# An antibody Fv on the helical face of a DUF2935 protein

The surface this Fv covers is almost all helix, with aromatic and aliphatic patches set among glutamates and glutamines. It belongs to a DUF2935 domain-containing protein from Bacillota, possibly one domain of a longer chain. Every structure here is a computed model, and every binding outcome is a prediction drawn from those models.

Target: MQFYYGEQMPLRILDEGEFWKHQEAEHTEVIRALVPNLEQRFVQALQEWEQELSRTQATFVQYIETAVRGGAYLQPAFYEQVLELVQFALQESEQFIMLLNQLGTESEALKHNPTAITVLNHIRRESEYFIGIARALLYSQ

Starting Fv: VH: QVQLQQSGAELVRPGASVTLSCKASGYTETDPILHWVKQTPVHGLEWIGTINLRPSFGAYNQKFKGKAILTAGKSSSTAYMELRSLTSEDSAVYYCTGISYRYDYWGQGTLVTVSA VL: DVVMTQTPLSLPVSLGDQASISCRSSQSLSENYGDHFLHWYLQKPGQSPNLLIYKLSKRASGVPDRFSGSGSGTDFTLKISRVEAEDLGVYFCSQFFGIETTFGGGTKLEIK

Co-folded model of the target and the binder:
Amino acid sequence: MQFYYGEQMPLRILDEGEFWKHQEAEHTEVIRALVPNLEQRFVQALQEWEQELSRTQATFVQYIETAVRGGAYLQPAFYEQVLELVQFALQESEQFIMLLNQLGTESEALKHNPTAITVLNHIRRESEYFIGIARALLYSQ
Amino acid sequence: QVQLQQSGAELVRPGASVTLSCKASGYTETDPILHWVKQTPVHGLEWIGTINLRPSFGAYNQKFKGKAILTAGKSSSTAYMELRSLTSEDSAVYYCTGISYRYDYWGQGTLVTVSA
Amino acid sequence: DVVMTQTPLSLPVSLGDQASISCRSSQSLSENYGDHFLHWYLQKPGQSPNLLIYKLSKRASGVPDRFSGSGSGTDFTLKISRVEAEDLGVYFCSQFFGIETTFGGGTKLEIK
């Protein structure tokens, strides 16, 4: 449906935001499962981040529903709200990457687990992919 | 429309600590991500770090790690910055701000004066 | 870390003059659209900074068209075609790249 999203760019970015925020939330669970002896301060941080990333995902879902209801995606004011959400989500993902970097350097349990390091690097690259999409959109505006 | 209200001026002695606050209001769907900025005549504006209000997560300019501690008070949408081990070099105006690609929100600034 | 260097530090003008303020980054900002996340702020006496130009060349709401921004890579310029009294103050360039924000040292626009 790439062609139909050309006139409906808000729906395309909302779909990407929803998807990647869901992925980032799941990544917090993957890290906790992969490193069972993870320090409690990092377990707590990942649980709090899971909640907030899931809330951001839910906000993208609400925006998708608004966009399709009655053609709201055609309204300039709605598009401004979408750009605001995308900017927030961008900054949230960048802060999430800073948490991941902190884990990689400060967690004794994680940094001595080669499989966990490999997965952490993959997770970071996925957050970077969303950041790239968000920046490209904000640049074109 | 987001508004940022900062705590009042502080006069403190070297070696002490001080905590500044910034209350956000007028946001809609998400809590704002806030930044702290230091202003002096010599260095102009310097970025200290950013604070996500929910979850409370601070990220720092390396220059200010250990000097500044950024935290959030969830129930009042308030960000806090603690400045530790104050010296005369910490005398400045400190701003909280919501920097965006299209517009910004700045608090009114808090003057911190460190004198013996 | 990117360092933003502004010149001049002080720019004395007469009202009606053209003014030009330069901002140079220590590294190219062209990667990942970084040069289009360069902004200009004006801080009038006794006020907080306010956004003037965003995304290199776009004027913030209420900013007159006598202000224009340009540049790429490492070199960026703010121009004022006819300086008015309300334009006096300190101008800062800023690179906003996600959560990290870097400011220039400021340029004071003042009356000769």
């Amino acid at each position: 449906m790439q062609f139909y999203y050309g006139e409906q760019m808000p729906l395309r970015i909302l779909d990407e935001g929803e998807f990647w925020k869901h992925q980032e939330a799941e990544h917090t669970e993957v890290i906790r499962a992969l490193v069972p002896n993870l320090e409690q301060r990092f377990v707590q941080a990942l649980q709090e981040w899971e909640q907030e990333l899931s809330r951001t995902q839910a906000t993208f879902v609400q925006y998708i529903e608004t966009a399709v209801r009655g053609g709201a995606y055609l309204q300039p004011a709605f598009y401004e709200q979408v750009l605001e959400l995308v900017q927030f989500a961008l900054q949230e993902s960048e802060q999430f990457i800073m948490l991941l970097n902190q884990l990689g350097t400060e967690s004794e349990a994680l940094k001595h687990n080669p499989t966990a390091i490999t997965v952490l690097n993959h997770i970071r690259r996925e957050s970077e992919y969303f950041i790239g999409i968000a920046r490209a959109l904000l640049y074109s505006q | 429309q987001v508004q940022l209200q900062q705590s009042g001026a502080e006069l403190v002695r070297p070696g002490a600590s001080v905590t500044l606050s910034c209350k956000a209001s007028g946001y809609t769907e998400t809590d704002p991500i806030l930044h702290w900025v230091k202003q002096t005549p010599v260095h102009g504006l310097e970025w200290i770090g950013t604070i996500n209000l929910r979850p409370s997560f601070g990220a720092y300019n390396q220059k200010f790690k250990g000097k500044a501690i950024l935290t959030a008070g969830k129930s009042s949408s308030t960000a806090y910055m603690e400045l530790r081990s104050l010296t005369s070099e910490d005398s400045a105006v400190y701003y909280c701000t919501g920097i965006s690609y299209r517009y910004d929100y700045w608090g009114q600034g808090t003057l911190v004066t460190v004198s013996a | 870390d990117v360092v933003m260097t502004q010149t001049p530090l002080s720019l004395p003008v007469s009202l009606g003059d053209q003014a030009s303020i330069s901002c140079r980054s220590s590294q190219s900002l062209s990667e990942n659209y970084g040069d289009h996340f360069l902004h200009w702020y004006l801080q009038k006496p006794g006020q907080s900074p306010n956004l003037l130009i965003y995304k290199l060349s776009k004027r913030a709401s209420g900013v007159p068209d006598r202000f224009s921004g340009s540049g790429s890579g490492t070199d960026f310029t703010l121009k004022i075609s006819r300086v008015e009294a309300e334009d006096l103050g300190v101008y800062f360039c800023s690179q906003f790249f996600g959560i990290e924000t870097t400011f220039g040292g400021g340029t004071k626009l003042e009356i000769k």

Binder residues carry HC or LC, for heavy or light chain, and are numbered sequentially along each chain. Unprefixed residues are the target's.

## 1. HC R54N and LC F37D

With HC R54N and LC F37D, the binder is predicted to hold the target far less firmly than the starting design, our first incumbent. HC Arg54 (CDR-H2) forms a salt bridge with Glu52, and LC Phe37 (CDR-L1) lies against Arg135, Leu138 and Tyr139. The variant has no reliable pose, but removing a charge pair while putting a carboxylate beside leucine is plausibly costly.

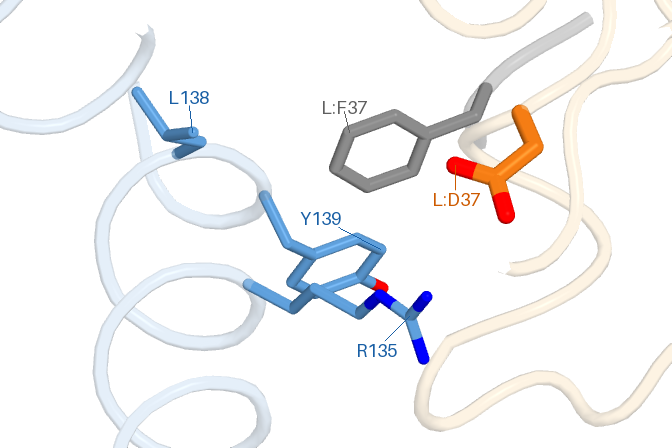
LC F37D overlaid on the earlier pose by Arg135, Leu138 and Tyr139, with the old side chain gray, the new orange and target residues blue. Dashes in these pictures mark polar contacts in a single prediction; the text follows the consensus of the predictions, so the two can differ.

## 2. HC F57V and LC F96L

HC F57V with LC F96L is expected to weaken binding sharply. HC Phe57 (CDR-H2) covers Trp49, Gln95, Met98 and Leu99, whereas LC Phe96 (CDR-L3) only grazes Gln87 and Gln91. No convincing pose emerges; I suspect valine is too short to span that largely hydrophobic patch.

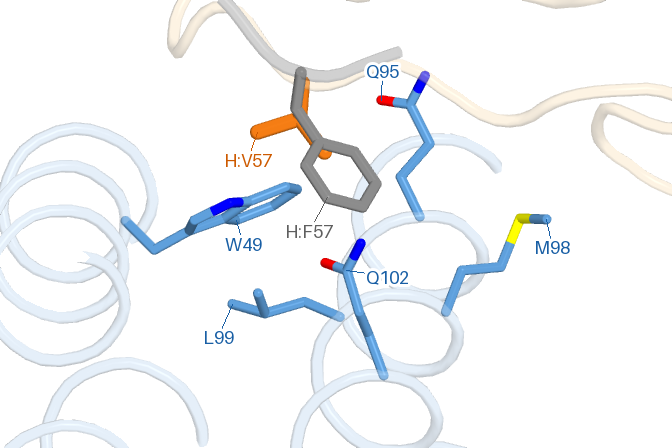
HC F57V overlaid on the earlier pose by Trp49, Gln95, Met98 and Leu99.

## 3. HC T50S and LC G98S

Against the incumbent, the predicted outcome for HC T50S with LC G98S is a wash. Both original residues make only glancing contact. HC Ser50 (CDR-H2) now hydrogen-bonds to Gln95, and LC Ser98 (CDR-L3) bonds to Glu94 and touches Leu90. The new bonds may merely repay the cost of displacing water, and neither swap is kept.

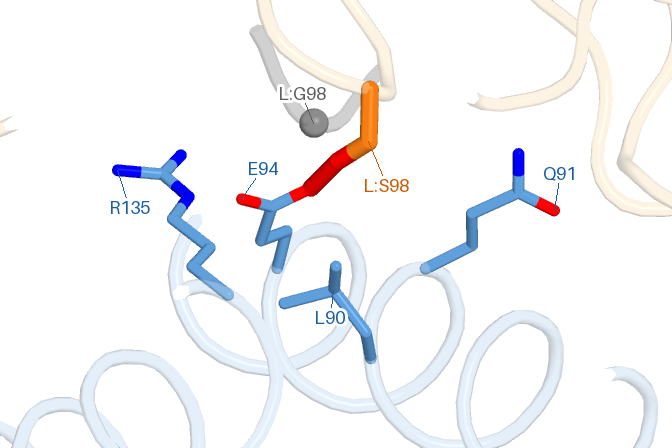
LC G98S with Leu90, Gln91, Glu94 and Arg135.

## 4. HC P55Y and LC H36L

HC P55Y with LC H36L raises a flag for a large predicted affinity loss. HC Pro55 (CDR-H2) nestles against Glu48, Trp49 and Glu52, and LC His36 (CDR-L1) against Tyr139. Tyrosine may be too bulky for the proline's place, but without a trustworthy pose that is conjecture.

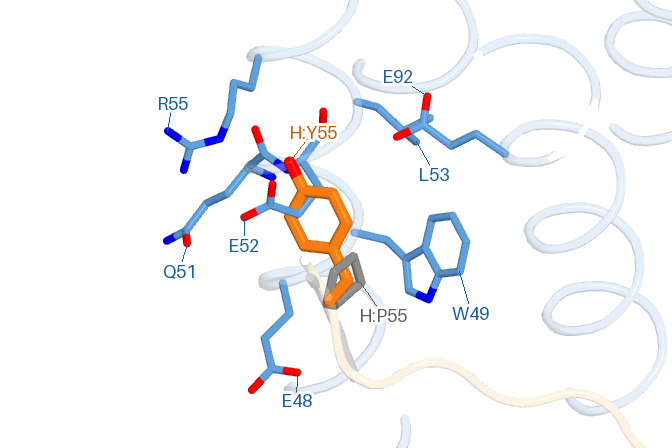
HC P55Y overlaid on the earlier pose by Glu48, Trp49 and Glu52.

## 5. HC T30I and HC P55T

With HC T30I and HC P55T, the modelled binder grips more firmly, and this variant becomes the incumbent. HC Ile30 (CDR-H1) only brushes Phe88, where threonine packed, and HC Thr55 keeps Trp49 and Glu52 but gives up Glu48. Elsewhere HC Pro32 gains Phe88 and HC Ile33 gains Gln95, while HC Tyr103 loosens from Glu84. The benefit may lie in how CDR-H1 settles, since the swapped residues' own contacts do not explain it.

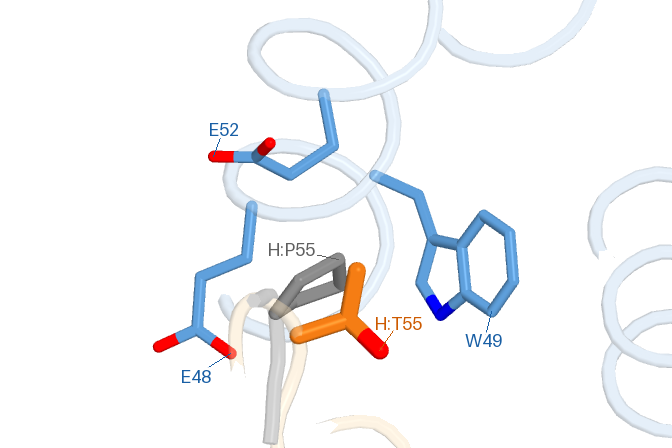
HC P55T with Glu48, Trp49 and Glu52.

## 6. HC R54W and LC Y33M

HC R54W with LC Y33M is expected to weaken binding greatly. In the incumbent, HC Arg54 rests on Glu52, uncomfortably near Arg55, and LC Tyr33 (CDR-L1) on Arg135 and Ala136. The variant finds no dependable pose. Relieving the like-charge approach apparently cannot offset losing an arginine beside glutamate and an aromatic ring together.

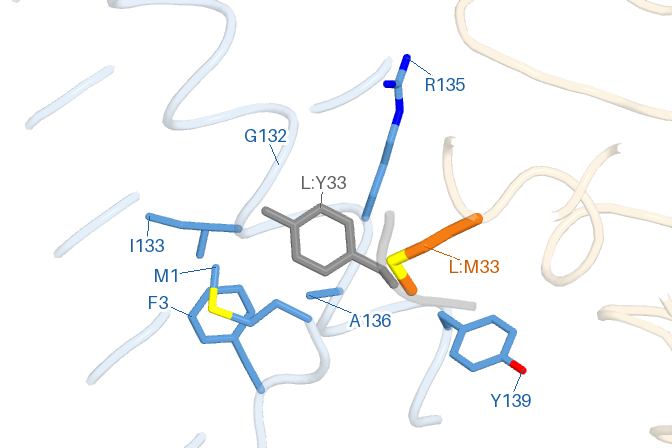
LC Y33M overlaid on the earlier pose by Arg135, Ala136 and Tyr139.

## 7. HC Y101L and LC D35Y

The computed outcome for HC Y101L with LC D35Y is a heavy loss. HC Leu101 (CDR-H3) keeps the tyrosine's contact with Leu138 and adds Gln87, while LC Tyr35 (CDR-L1), like the aspartate, just skims Tyr139. The pose shifts and LC Ile99 leaves Glu94, so the damage may lie in how the whole Fv sits.

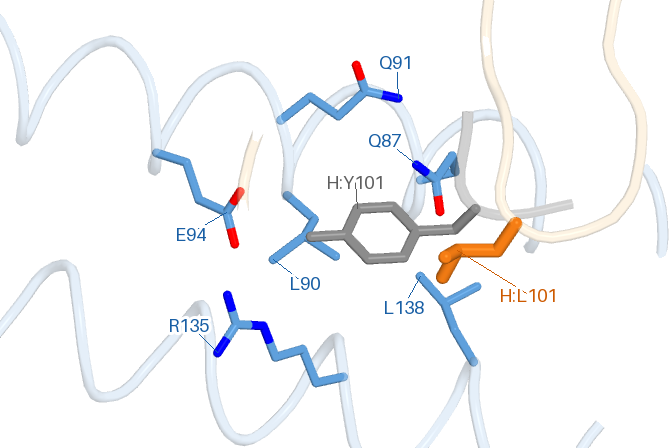
HC Y101L with Gln87, Arg135 and Leu138.

## 8. HC R54P and HC Y101V

HC R54P with HC Y101V is flagged for a steep fall in predicted affinity. The Fv adopts a different pose: HC Pro54 meets Phe19 in place of Glu52, and HC Val101 meets His122 in place of Leu138. I read this as the original site losing its anchors.

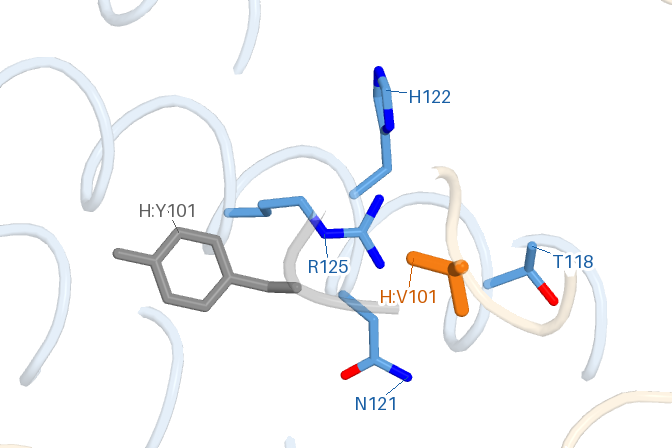
HC Y101V by Asn121, His122 and Arg125, with the old binder overlaid on the new pose.

## 9. HC F57G and LC G98D

With HC F57G and LC G98D, the predicted hold is far weaker, and no pose is credible. Glycine removes the HC Phe57 ring from Trp49, Gln95, Met98, Leu99 and Gln102, while LC Asp98 would bring negative charge near Glu94. Either could be responsible.

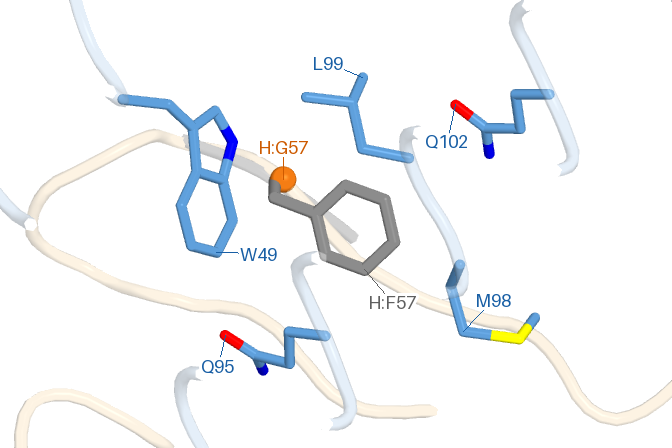
HC F57G overlaid on the earlier pose by Trp49, Met98 and Leu99.

## 10. HC R54G and LC F37Y

HC R54G with LC F37Y is expected to impair binding severely, again leaving the pose unresolved. Glycine forfeits the arginine's contact with Glu52, and tyrosine adds a hydroxyl where LC Phe37 meets Leu138 and Tyr139. The first looks more drastic, though the pair cannot be separated.

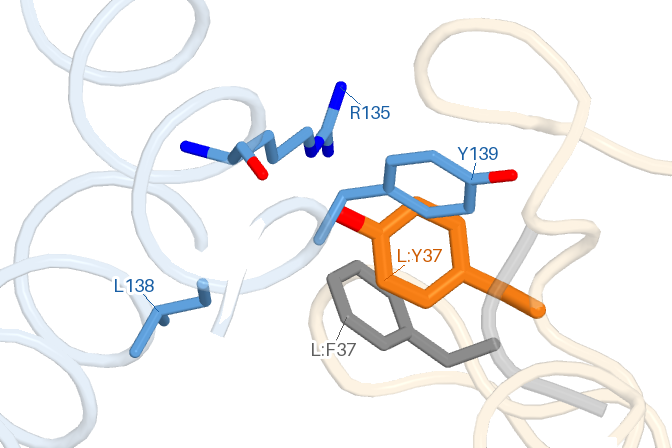
LC F37Y overlaid on the earlier pose by Arg135, Leu138 and Tyr139.

## 11. LC D35Y and LC F97H

For LC D35Y with LC F97H, the predicted outcome is a gain, and both swaps join the incumbent. Two marginal contacts become substantial. LC Tyr35 lies across Arg135, Ala136 and Tyr139, as LC Tyr33 releases Ala136. LC His97 (CDR-L3) packs against Arg135 and hydrogen-bonds to it, including through the backbone. Rings with polar atoms seem to suit this patch. LC D35Y also appeared in variant 7, so its value may depend on its partner.

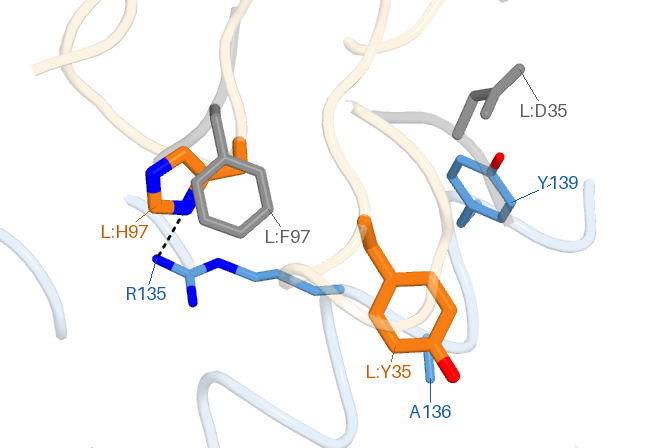
LC D35Y and LC F97H by Arg135, Ala136 and Tyr139, with the old binder overlaid on the new pose.

## 12. HC Y103I and LC E31N

HC Y103I with LC E31N is flagged for a major predicted affinity loss. HC Tyr103 (CDR-H3) only grazes Glu84, and LC Glu31 (CDR-L1) Tyr139; neither replacement keeps a stable contact. The pose shifts, pulling HC Asp31 off Phe88 and HC Ile33 off Glu92. Such light contacts hardly explain the loss, so the original residues may support loop shape.

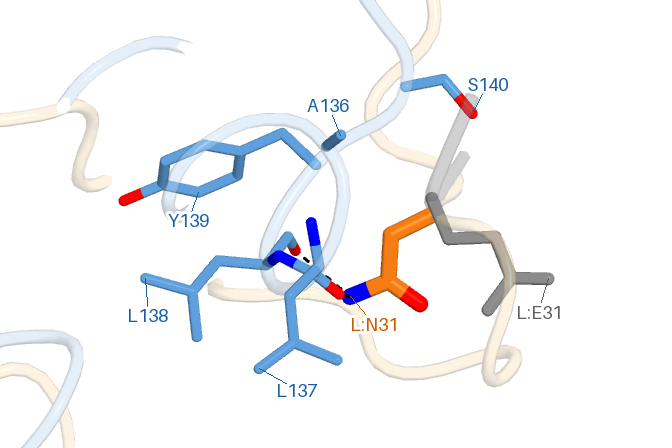
LC E31N by Leu138, Tyr139 and Ser140, with the old binder overlaid on the new pose.

## 13. HC I33G and LC F96L

With HC I33G and LC F96L, the binder is predicted to hold less firmly. HC Ile33 (CDR-H1) spans Phe88, Gln91, Glu92 and Gln95; glycine scarcely reaches Gln91, and LC Leu96 loses the phenylalanine's faint touch on Gln87. HC Asp31 and HC Pro32 leave Phe88, and HC His35 loses its bond to Gln91. New packing on Glu84 and Gln87 may cushion the loss.

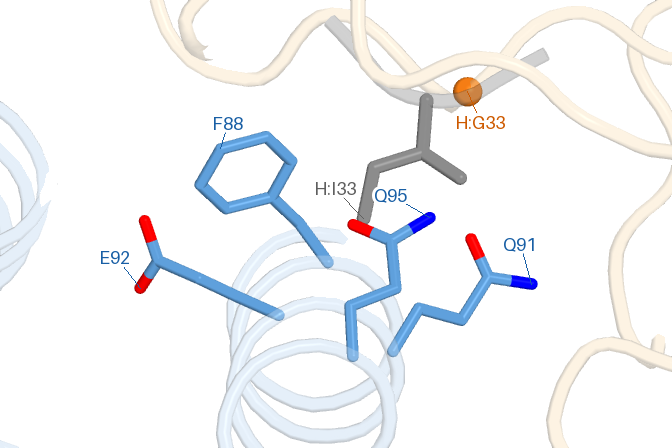
HC I33G with Phe88, Gln91, Glu92 and Gln95.

## 14. HC T50V and HC F57L

HC T50V with HC F57L is expected to weaken binding drastically, and gives no reliable pose. Valine lacks the hydroxyl with which HC Thr50 can bond to Gln95. Leucine is hydrophobic, but probably cannot match the flat coverage of HC Phe57 over Trp49, Met98 and Leu99.

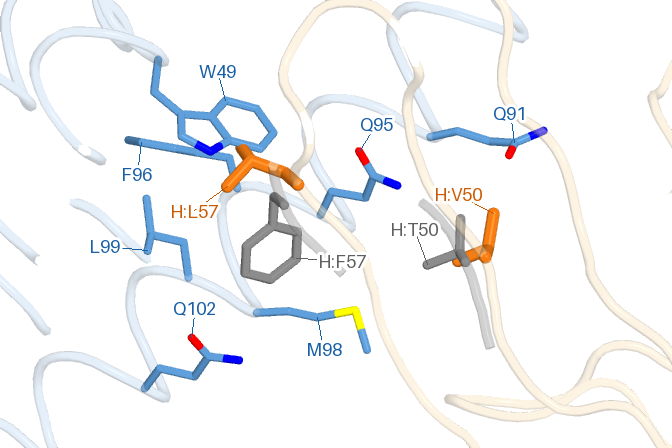
HC F57L and HC T50V overlaid on the earlier pose by Trp49, Gln95, Met98 and Leu99.

## 15. HC Y101L and LC F37G

The modelled outcome for HC Y101L with LC F37G is a large loss. HC Tyr101 bonds to Glu80 and packs against Leu83 and Leu138; leucine touches Gln87 and Tyr139 instead. LC Gly37 lets go of Leu138 and Tyr139, although LC His36 picks up the latter. Stripping both rings from Leu138 seems to loosen the wider interface, including the HC His35 bond to Gln91.

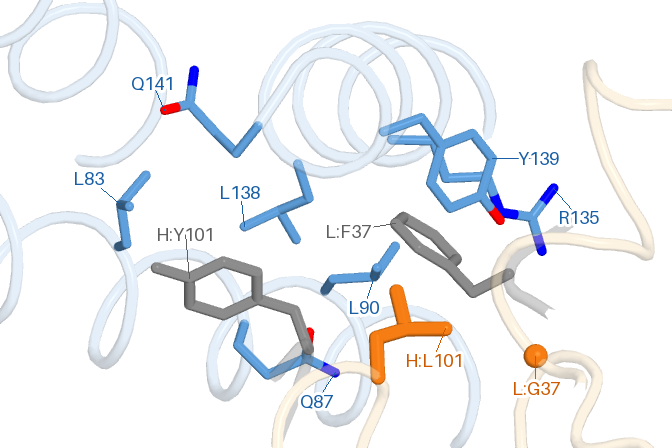
HC Y101L and LC F37G with Leu83, Gln87, Leu138 and Tyr139.

## 16. HC T55V and HC Y101Q

HC T55V with HC Y101Q is flagged for a large drop in predicted affinity. HC Val55 adds Glu48 to the threonine's contacts. HC Gln101 keeps Leu83 and Leu138 and trades the Glu80 hydrogen bond for bonds to Glu84 and Gln87. LC Lys55, however, loses Tyr139. The local contacts look healthy and do not explain the result.

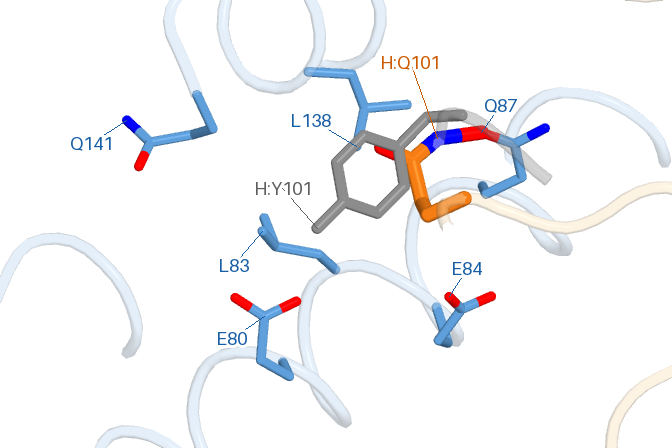
HC Y101Q with Glu80, Leu83, Glu84, Gln87 and Leu138.

## The best design

Variant 11 is the best overall, carrying HC T30I, HC P55T, LC D35Y and LC F97H. Its modelled interface is confident, and it is predicted to bind far better than the start.

Final Fv: VH: QVQLQQSGAELVRPGASVTLSCKASGYTEIDPILHWVKQTPVHGLEWIGTINLRTSFGAYNQKFKGKAILTAGKSSSTAYMELRSLTSEDSAVYYCTGISYRYDYWGQGTLVTVSA VL: DVVMTQTPLSLPVSLGDQASISCRSSQSLSENYGYHFLHWYLQKPGQSPNLLIYKLSKRASGVPDRFSGSGSGTDFTLKISRVEAEDLGVYFCSQFHGIETTFGGGTKLEIK

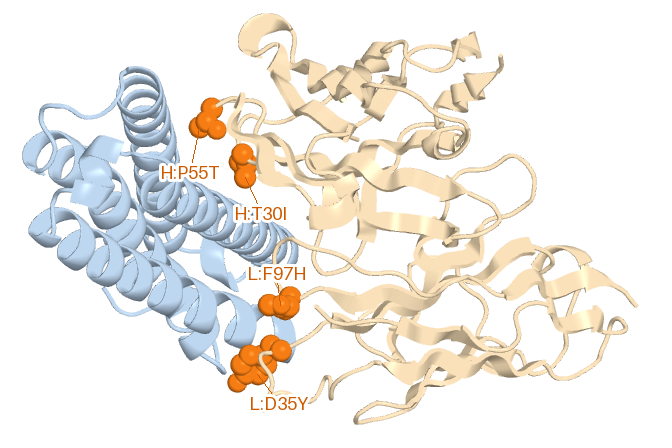
The final complex, target pale blue and binder pale orange, with side chains that differ from the start as orange spheres.

## What this target wants

The predictions favor aromatic cover on the hydrophobic patches: HC Phe57 over Trp49, Met98 and Leu99, HC Tyr101 on Leu83 and Leu138, and LC Phe37 on Leu138 and Tyr139. Around Arg135 they favor polar rings, LC Tyr35 with LC His97. Along the central helix, they favor aliphatic bulk at HC Ile33, with HC Ile30 nearby on Phe88, and hydrogen-bonding partners for Gln91 and Gln95 at HC His35, HC Thr50 and HC Asn52. Compact HC Thr55 suits Trp49 and Glu52. HC Arg54 and HC Arg102 supply positive charge to Glu52 and Glu80, while LC Lys55 bonds to the backbone near the target's C terminus.

The models argue against shrinking those aromatics, replacing HC Arg54, or assuming that lightly contacting residues are free to change. Every swap came paired, so each preference at a single position remains an inference.